# Minibinder substitutions against a Pirellulales DUF6922 protein

The surface that the binder covers on this DUF6922 domain-containing protein from Pirellulales is mostly helical, with aromatic and aliphatic side chains lying among polar and charged ones. The binder is a 78-residue miniprotein that meets it mainly through its first and fourth helices. All structures and changes in binding described here are computed, not measured.

Target sequence: MPELLRPLFWDCEFDQLSWQEHRDFVTRRILSVGTWESICWLRTRLSDSALREWIERRQGRGLSAQQLRFWELVLDLPSKMVDTWLVSPGRSTWQESSRG

Starting binder sequence: SKKRGKKYQRAAELIWKILGADSAEEFFKLGEELLGLLSKKNKRKYKDELESMVGKDAKDKARILKKILKKVEEEENN

Predicted starting complex, target first:
């Protein structure tokens, strides 16, 4: 993993991280809090279609509205789909206790 | 198929920064750099629309910025 990524992984042992073994964790971190340089590196590892699928599979969870609109813009995500994600109650990281 | 060259990549970088700008001063500085990637004609065409983004939500900002990004790509491929 390139040294430019090290600041993004301050909460774990960076030298033990690998793209091969930690792909989803690394992708999630870069998409949520990455620098432009880290995003450019990620796009050398994932095709546009793979990145689009990764975001769609999670319905944009973990990304801010600004980040989702950026990815909508550069990946040509359908605007109505992103609209749906941003207003969905399931977007919250908390869950209310179920009554039944 | 189209190739996305250096101007497209710089425009995408500026758009990433514009969406994250914390002040109007930073926004207008980055916006001028973005418009500077366009021909004089297109710079004039999009200047007012870009400046109108101040205070708009991320959806409206992205809509305007996408138009500009596509124009940068078109000009680079001509």
């Amino acid at each position: 993993m390139p040294e430019l990524l090290r600041p993004l992984f301050w909460d774990c042992e960076f030298d033990q991280l690998s793209w091969q073994e930690h792909r989803d964790f690394v992708t999630r971190r870069i998409l949520s809090v990455g620098t432009w340089e880290s995003i450019c590196w990620l796009r050398t590892r994932l095709s546009d279609s793979a990145l689009r699928e990764w975001i769609e599979r999670r319905q944009g969870r973990g990304l801010s509205a600004q980040q989702l609109r950026f990815w909508e813009l550069v990946l040509d995500l359908p605007s109505k789909m992103v609209d749906t994600w941003l207003v969905s109650p399931g977007r919250s990281t908390w869950q209310e206790s179920s009554r039944g | 198929s189209k190739k996305r060259g250096k101007k497209y990549q710089r425009a995408a970088e500026l758009i990433w920064k514009i969406l994250g700008a914390d002040s109007a001063e930073e926004f207008f500085k980055l916006g001028e750099e973005l418009l500077g990637l366009l021909s004089k004609k297109n710079k004039r065409k999009y200047k007012d629309e870009l400046e109108s983004m101040v205070g708009k939500d991320a959806k409206d900002k992205a809509r305007i910025l996408k138009k500009i990004l596509k124009k940068v790509e078109e000009e680079e491929n001509n």

At the start, binder helix 1 sets A12, E13, I15, W16 and L19 against a patch formed by target W36, I39, Q67 and F70. Binder helix 4 brings A58, K59, A62, K66 and L69 to the region around target R69 and L73. Salt bridges join binder R4, K59 and K66 to target D48, D83 and D76, respectively. Each candidate is compared with the parent sequence, meaning the best design up to that point.

## W16→F + K29→R

Together, W16→F and K29→R are expected to help. In binder helix 1, W16 lies against target W36, I39, Q67 and F70. Phenylalanine keeps the hydrophobic partners and gives up the polar Q67. Binder position 29, in helix 2, has no lasting contact with the target as either lysine or arginine.

The smaller ring may fit the nonpolar patch more comfortably, but the substitutions arrive together, so neither can take the credit alone. Both enter the parent sequence.

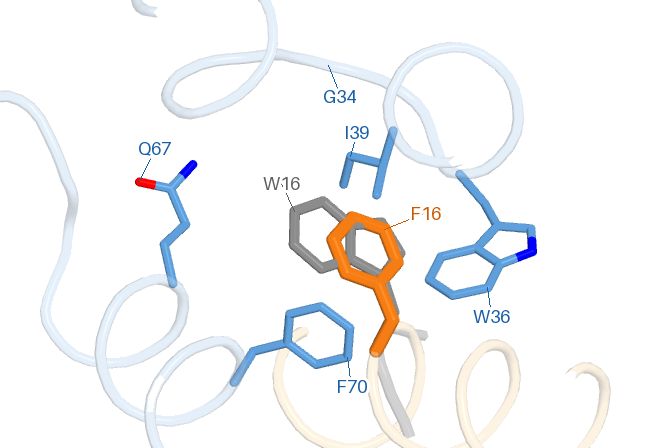
W16→F beside target W36, I39, Q67 and F70, with the old side chain in gray, the new one in orange and target residues in blue. These views use one predicted model apiece and draw its polar contacts as dashes; the description keeps to bonds found in a majority of the models.

## R4→Y

R4→Y leaves the score about level. This binder loop arginine forms a salt bridge with target D48 but also sits near the like charge of target R43. Tyrosine holds on to neither, and binder A62 loses contact with target R69. Removing an attraction and a repulsion together may roughly cancel out. The parent sequence keeps R4.

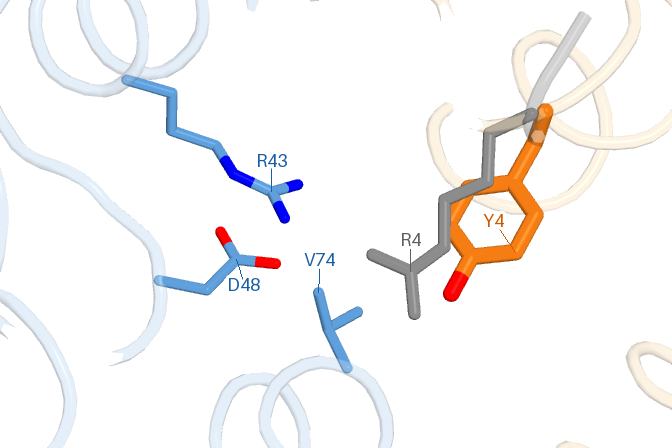
R4→Y with target R43, D48 and V74.

## L65→F

No real change is expected from L65→F. The leucine in binder helix 4 only grazes target L73, and phenylalanine does the same despite its bulk. Binder F16 picks up a contact with target T35, without evident benefit. The substitution is not kept.

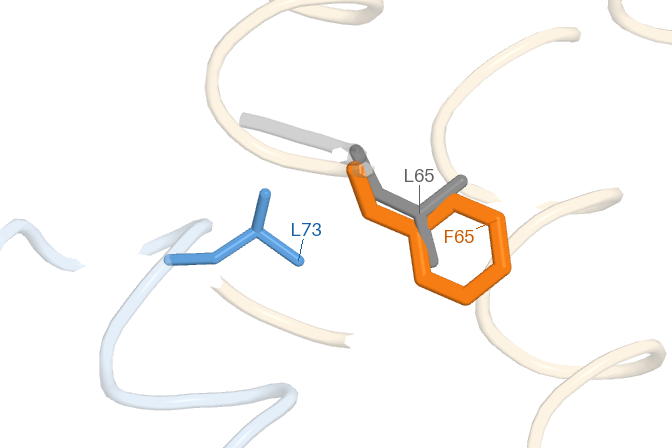
L65→F near target L73.

## E13→L + K66→Y

The candidate with E13→L + K66→Y is far inferior by the score. In the parent sequence, binder E13 rests against target W36, while binder K66 lies along target L73 and pairs with target D76. The candidate cannot be placed reliably on the target, so its new contacts are unknown.

Both substitutions remove a charge, and tyrosine cannot reproduce lysine's salt bridge, but either change or their combination could be responsible. Both are dropped.

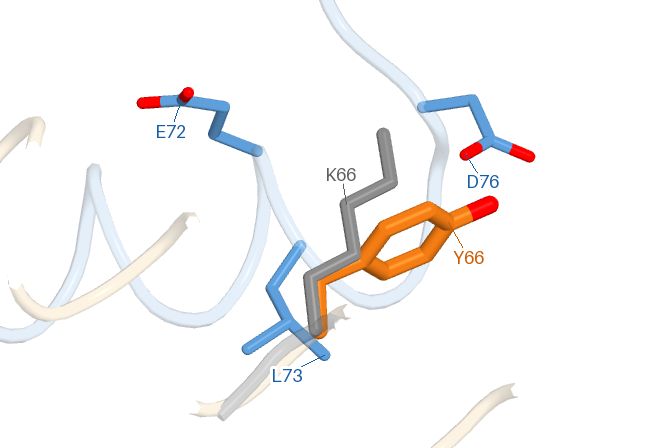
K66→Y laid onto the earlier design's pose, with target E72, L73 and D76.

## A62→L

By the score, A62→L is superior to its parent. Alanine at this position in binder helix 4 reaches only target R69, whereas leucine extends to E72 and L73 as well. Meanwhile, the salt bridge between binder K66 and target D76 is lost.

Leucine can cover both another leucine and the carbon stems of charged side chains, which may outweigh the lost ion pair in this particular background. L62 joins the parent sequence.

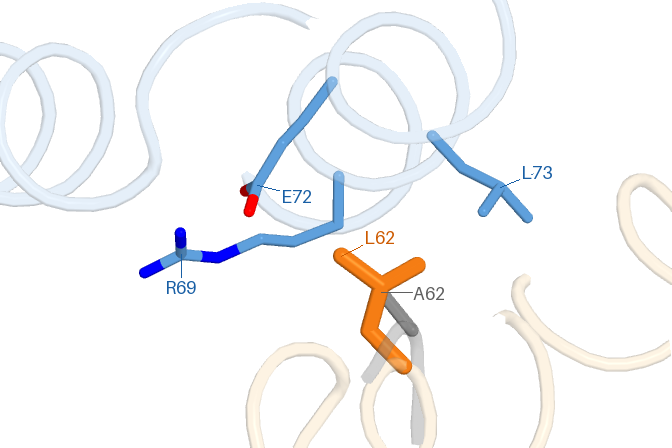
A62→L with target R69, E72 and L73.

## G20→L

Binding is expected to benefit from G20→L. Glycine in binder helix 1 makes no persistent target contact, while leucine reaches target Q66. Glutamine has a polar tip, but its methylene groups offer a surface for a nonpolar neighbor. Leucine also favors a helix more than glycine does, so added contact and a steadier helix are both plausible reasons. L20 is carried forward.

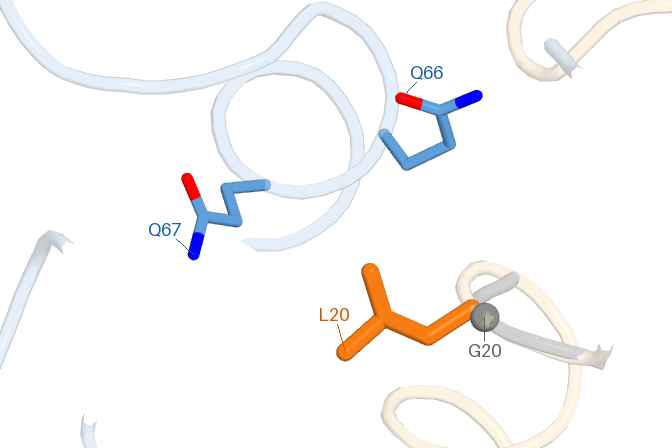
G20→L beside target Q66 and Q67.

## L19→F + L20→Q

The pair L19→F + L20→Q scores much like the parent sequence. Binder L19 touches target F70, and phenylalanine keeps that contact while spreading to target Q66 and R69. Next door, binder Q20 gives up leucine's contact with target Q66 and only brushes Q67. Binder I15 also gains contact with target F70.

A gain at one position may offset a loss at the other, although the pair cannot establish that. Neither substitution is retained.

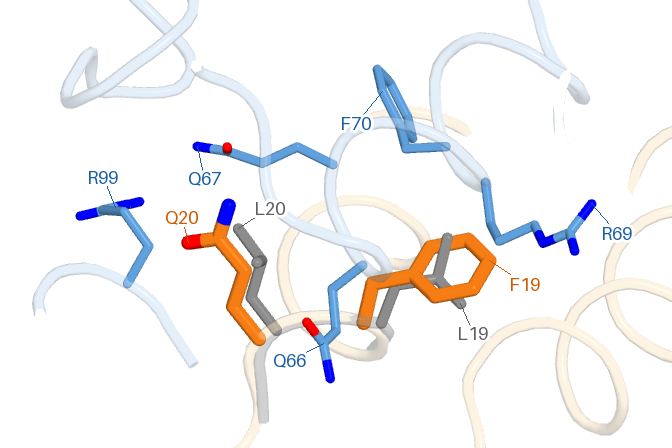
L19→F + L20→Q with target Q66, Q67, R69 and F70.

## E13→R

E13→R is expected to hurt. Binder E13 leans on target W36, close to the negative charge of target E37. Arginine preserves the tryptophan contact and removes the like-charge pairing, which would ordinarily look favorable. The contacts do not explain this result, and E13 stays.

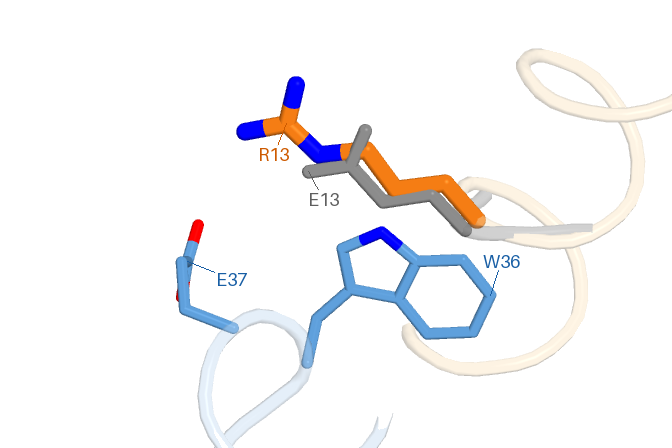
E13→R next to target W36 and E37.

## K70→R

The score is essentially indifferent to K70→R. Neither side chain at this position in binder helix 4 engages the target consistently, and the positive charge is conserved. The parent sequence is unchanged.

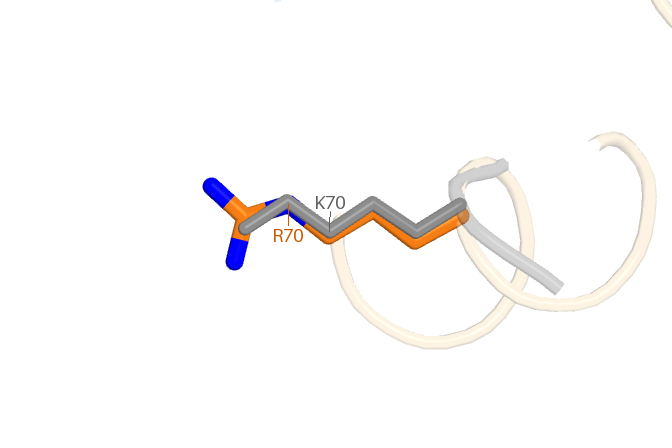
K70→R, with no target residue close enough to be drawn.

## A58→K

With A58→K, the candidate is far inferior by the score. Binder A58, in helix 4, sits against target Q66 and R69. Lysine contacts the same residues, and binder R4 gains a salt bridge with target D48.

Since no partner is lost, the contacts alone do not account for the drop. A reasonable inference is that a long, positive side chain crowds a close approach and brings its charge too near target R69. The parent sequence keeps alanine.

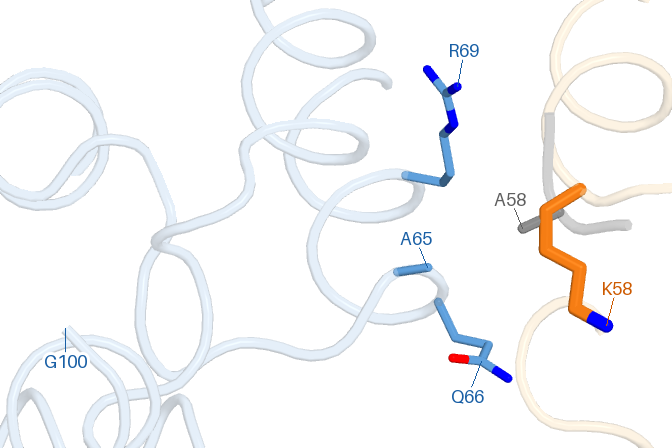
A58→K with target A65, Q66 and R69.

## R63→K

R63→K is expected to be neutral. Although it adjoins L62 in binder helix 4, this position makes no sustained target contact with either basic side chain. R63 remains.

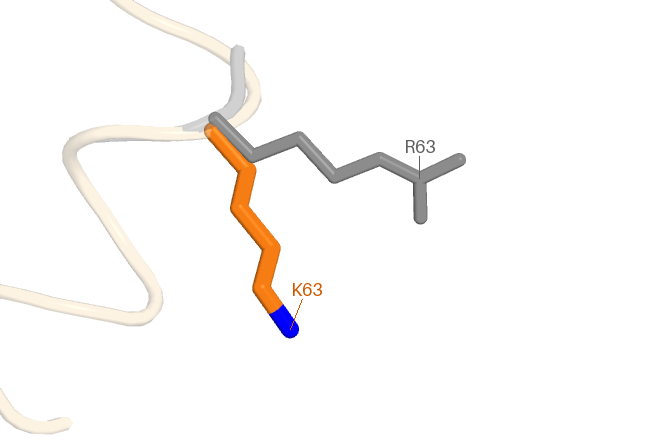
R63→K, with no target residue within drawing range.

## K3→H + F27→Y

Combining K3→H with F27→Y makes little difference to the score. Binder position 3 is in a loop and position 27 is in helix 2, and neither settles against the target before or after substitution. Neither change is adopted.

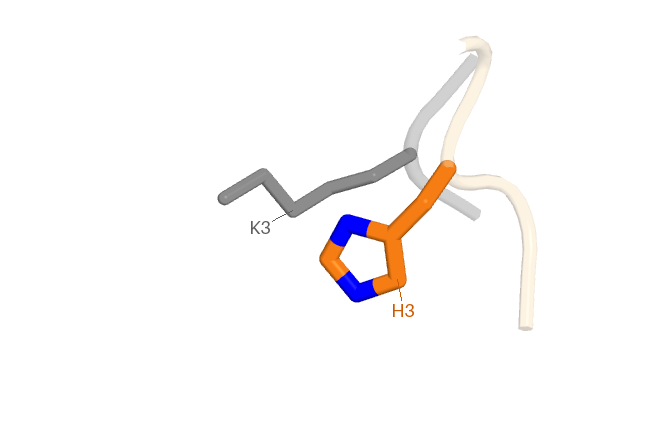
K3→H, with no target residue near enough to show.

## L62→A

The reversion L62→A comes out about even with the parent sequence. Alanine retains target R69 but no longer reaches E72 or L73. In exchange, binder K66 recovers its salt bridge with target D76, and binder I15 gains contact with target F70.

Leucine's earlier advantage does not reappear now that binder L20 is present. The two arrangements may be comparable trades whose balance depends on the rest of the interface. With no gain from reverting, L62 stays.

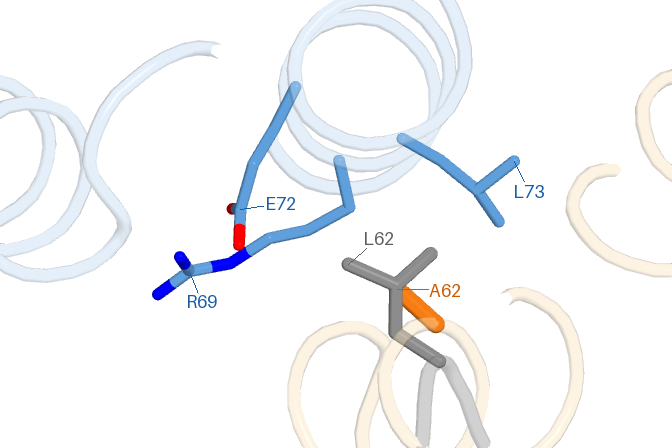
L62→A with target R69, E72 and L73.

## L19→Y

L19→Y is expected to hurt badly. Leucine in binder helix 1 lies against target F70, but the tyrosine candidate yields no trustworthy arrangement of the complex from which to read contacts.

Phenylalanine is tolerated here when paired with L20→Q, so an aromatic ring is not ruled out in itself. Tyrosine's hydroxyl may be costly to bury, or a ring may fit poorly beside binder L20. L19 is retained.

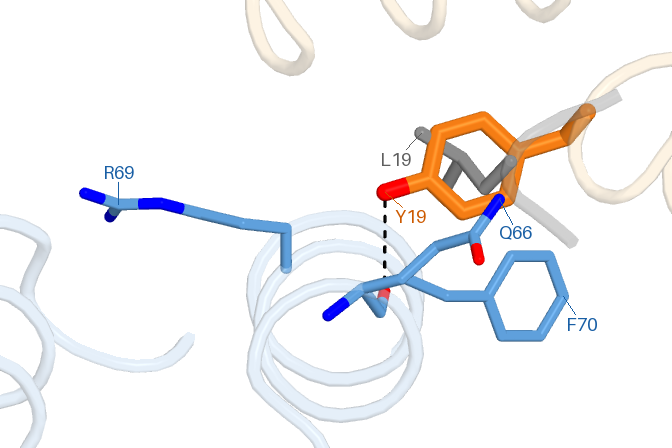
L19→Y with target Q66, R69 and F70.

## D57→P

D57→P neither raises nor lowers the score appreciably. The position lies in the binder loop just before helix 4, and neither residue keeps up a target contact. The loop apparently accepts both the lost charge and proline's restricted backbone. The parent sequence keeps D57.

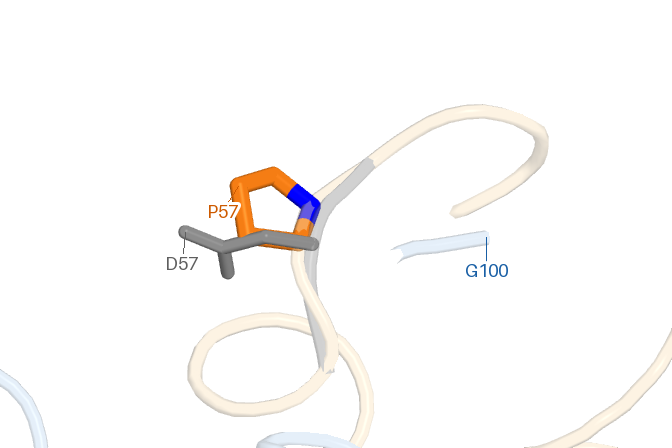
D57→P near target G100.

## F16→L

F16→L gives an inferior candidate by the score. Binder F16 spans target W36, I39 and F70, whereas leucine holds only F70. A new packing contact between binder K59 and target D83 does not make up the difference. Both tryptophan and phenylalanine reach across this patch, suggesting that it takes the breadth of a ring to cover it. F16 stays.

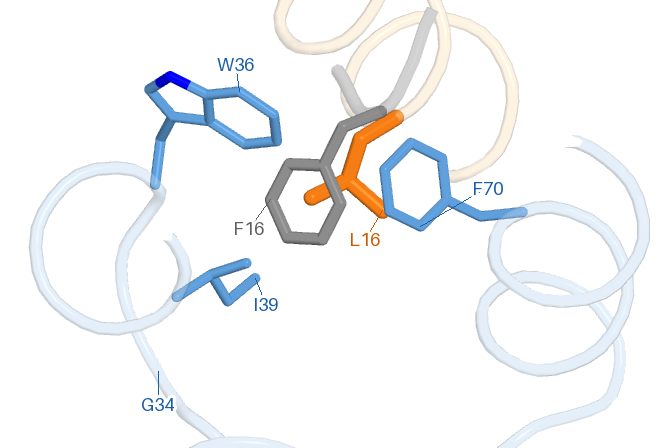
F16→L with target W36, I39 and F70.

## W16→F + G20→L + K29→R + A62→L

The best design overall carries these four substitutions. It is far superior to the starting binder by the score, and its interface is predicted with confidence.

Final binder sequence: SKKRGKKYQRAAELIFKILLADSAEEFFRLGEELLGLLSKKNKRKYKDELESMVGKDAKDKLRILKKILKKVEEEENN

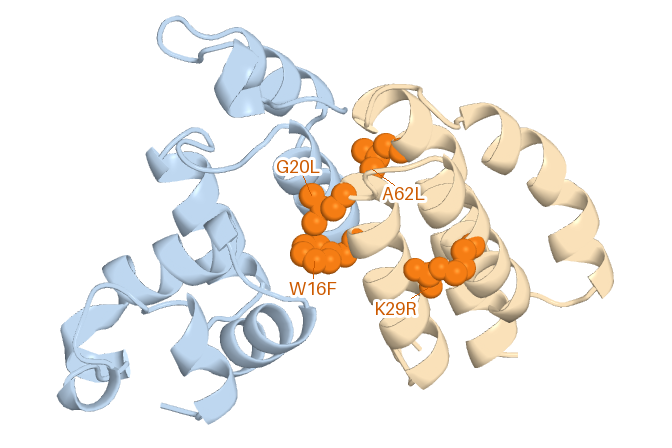
The whole final complex, with the target in pale blue, the binder in pale orange and the side chains that differ from the start as orange spheres.

## What the target wants from a binder

The predictions favor a largely nonpolar face on binder helix 1. Phenylalanine at position 16 bridges target W36, I39 and F70, leucine at 19 meets target F70, and leucine at 20 covers target Q66. Binder A12 and E13 rest against target W36, with glutamate preferred to arginine at 13 despite the nearby negative charge.

On binder helix 4, the predictions favor small alanine over lysine at 58, facing target Q66 and R69. Position 62 takes leucine, although alanine does about as well in the final background. Binder K66 and L69 join I15 of helix 1 around target L73, and binder K59 supplies a salt bridge to target D83.

The binder substitutions most strongly disfavored are A58→K, L19→Y and the pair E13→L + K66→Y, followed by F16→L and E13→R. Changes confined to the binder's loops, or to positions with little target contact, bring no predicted gain.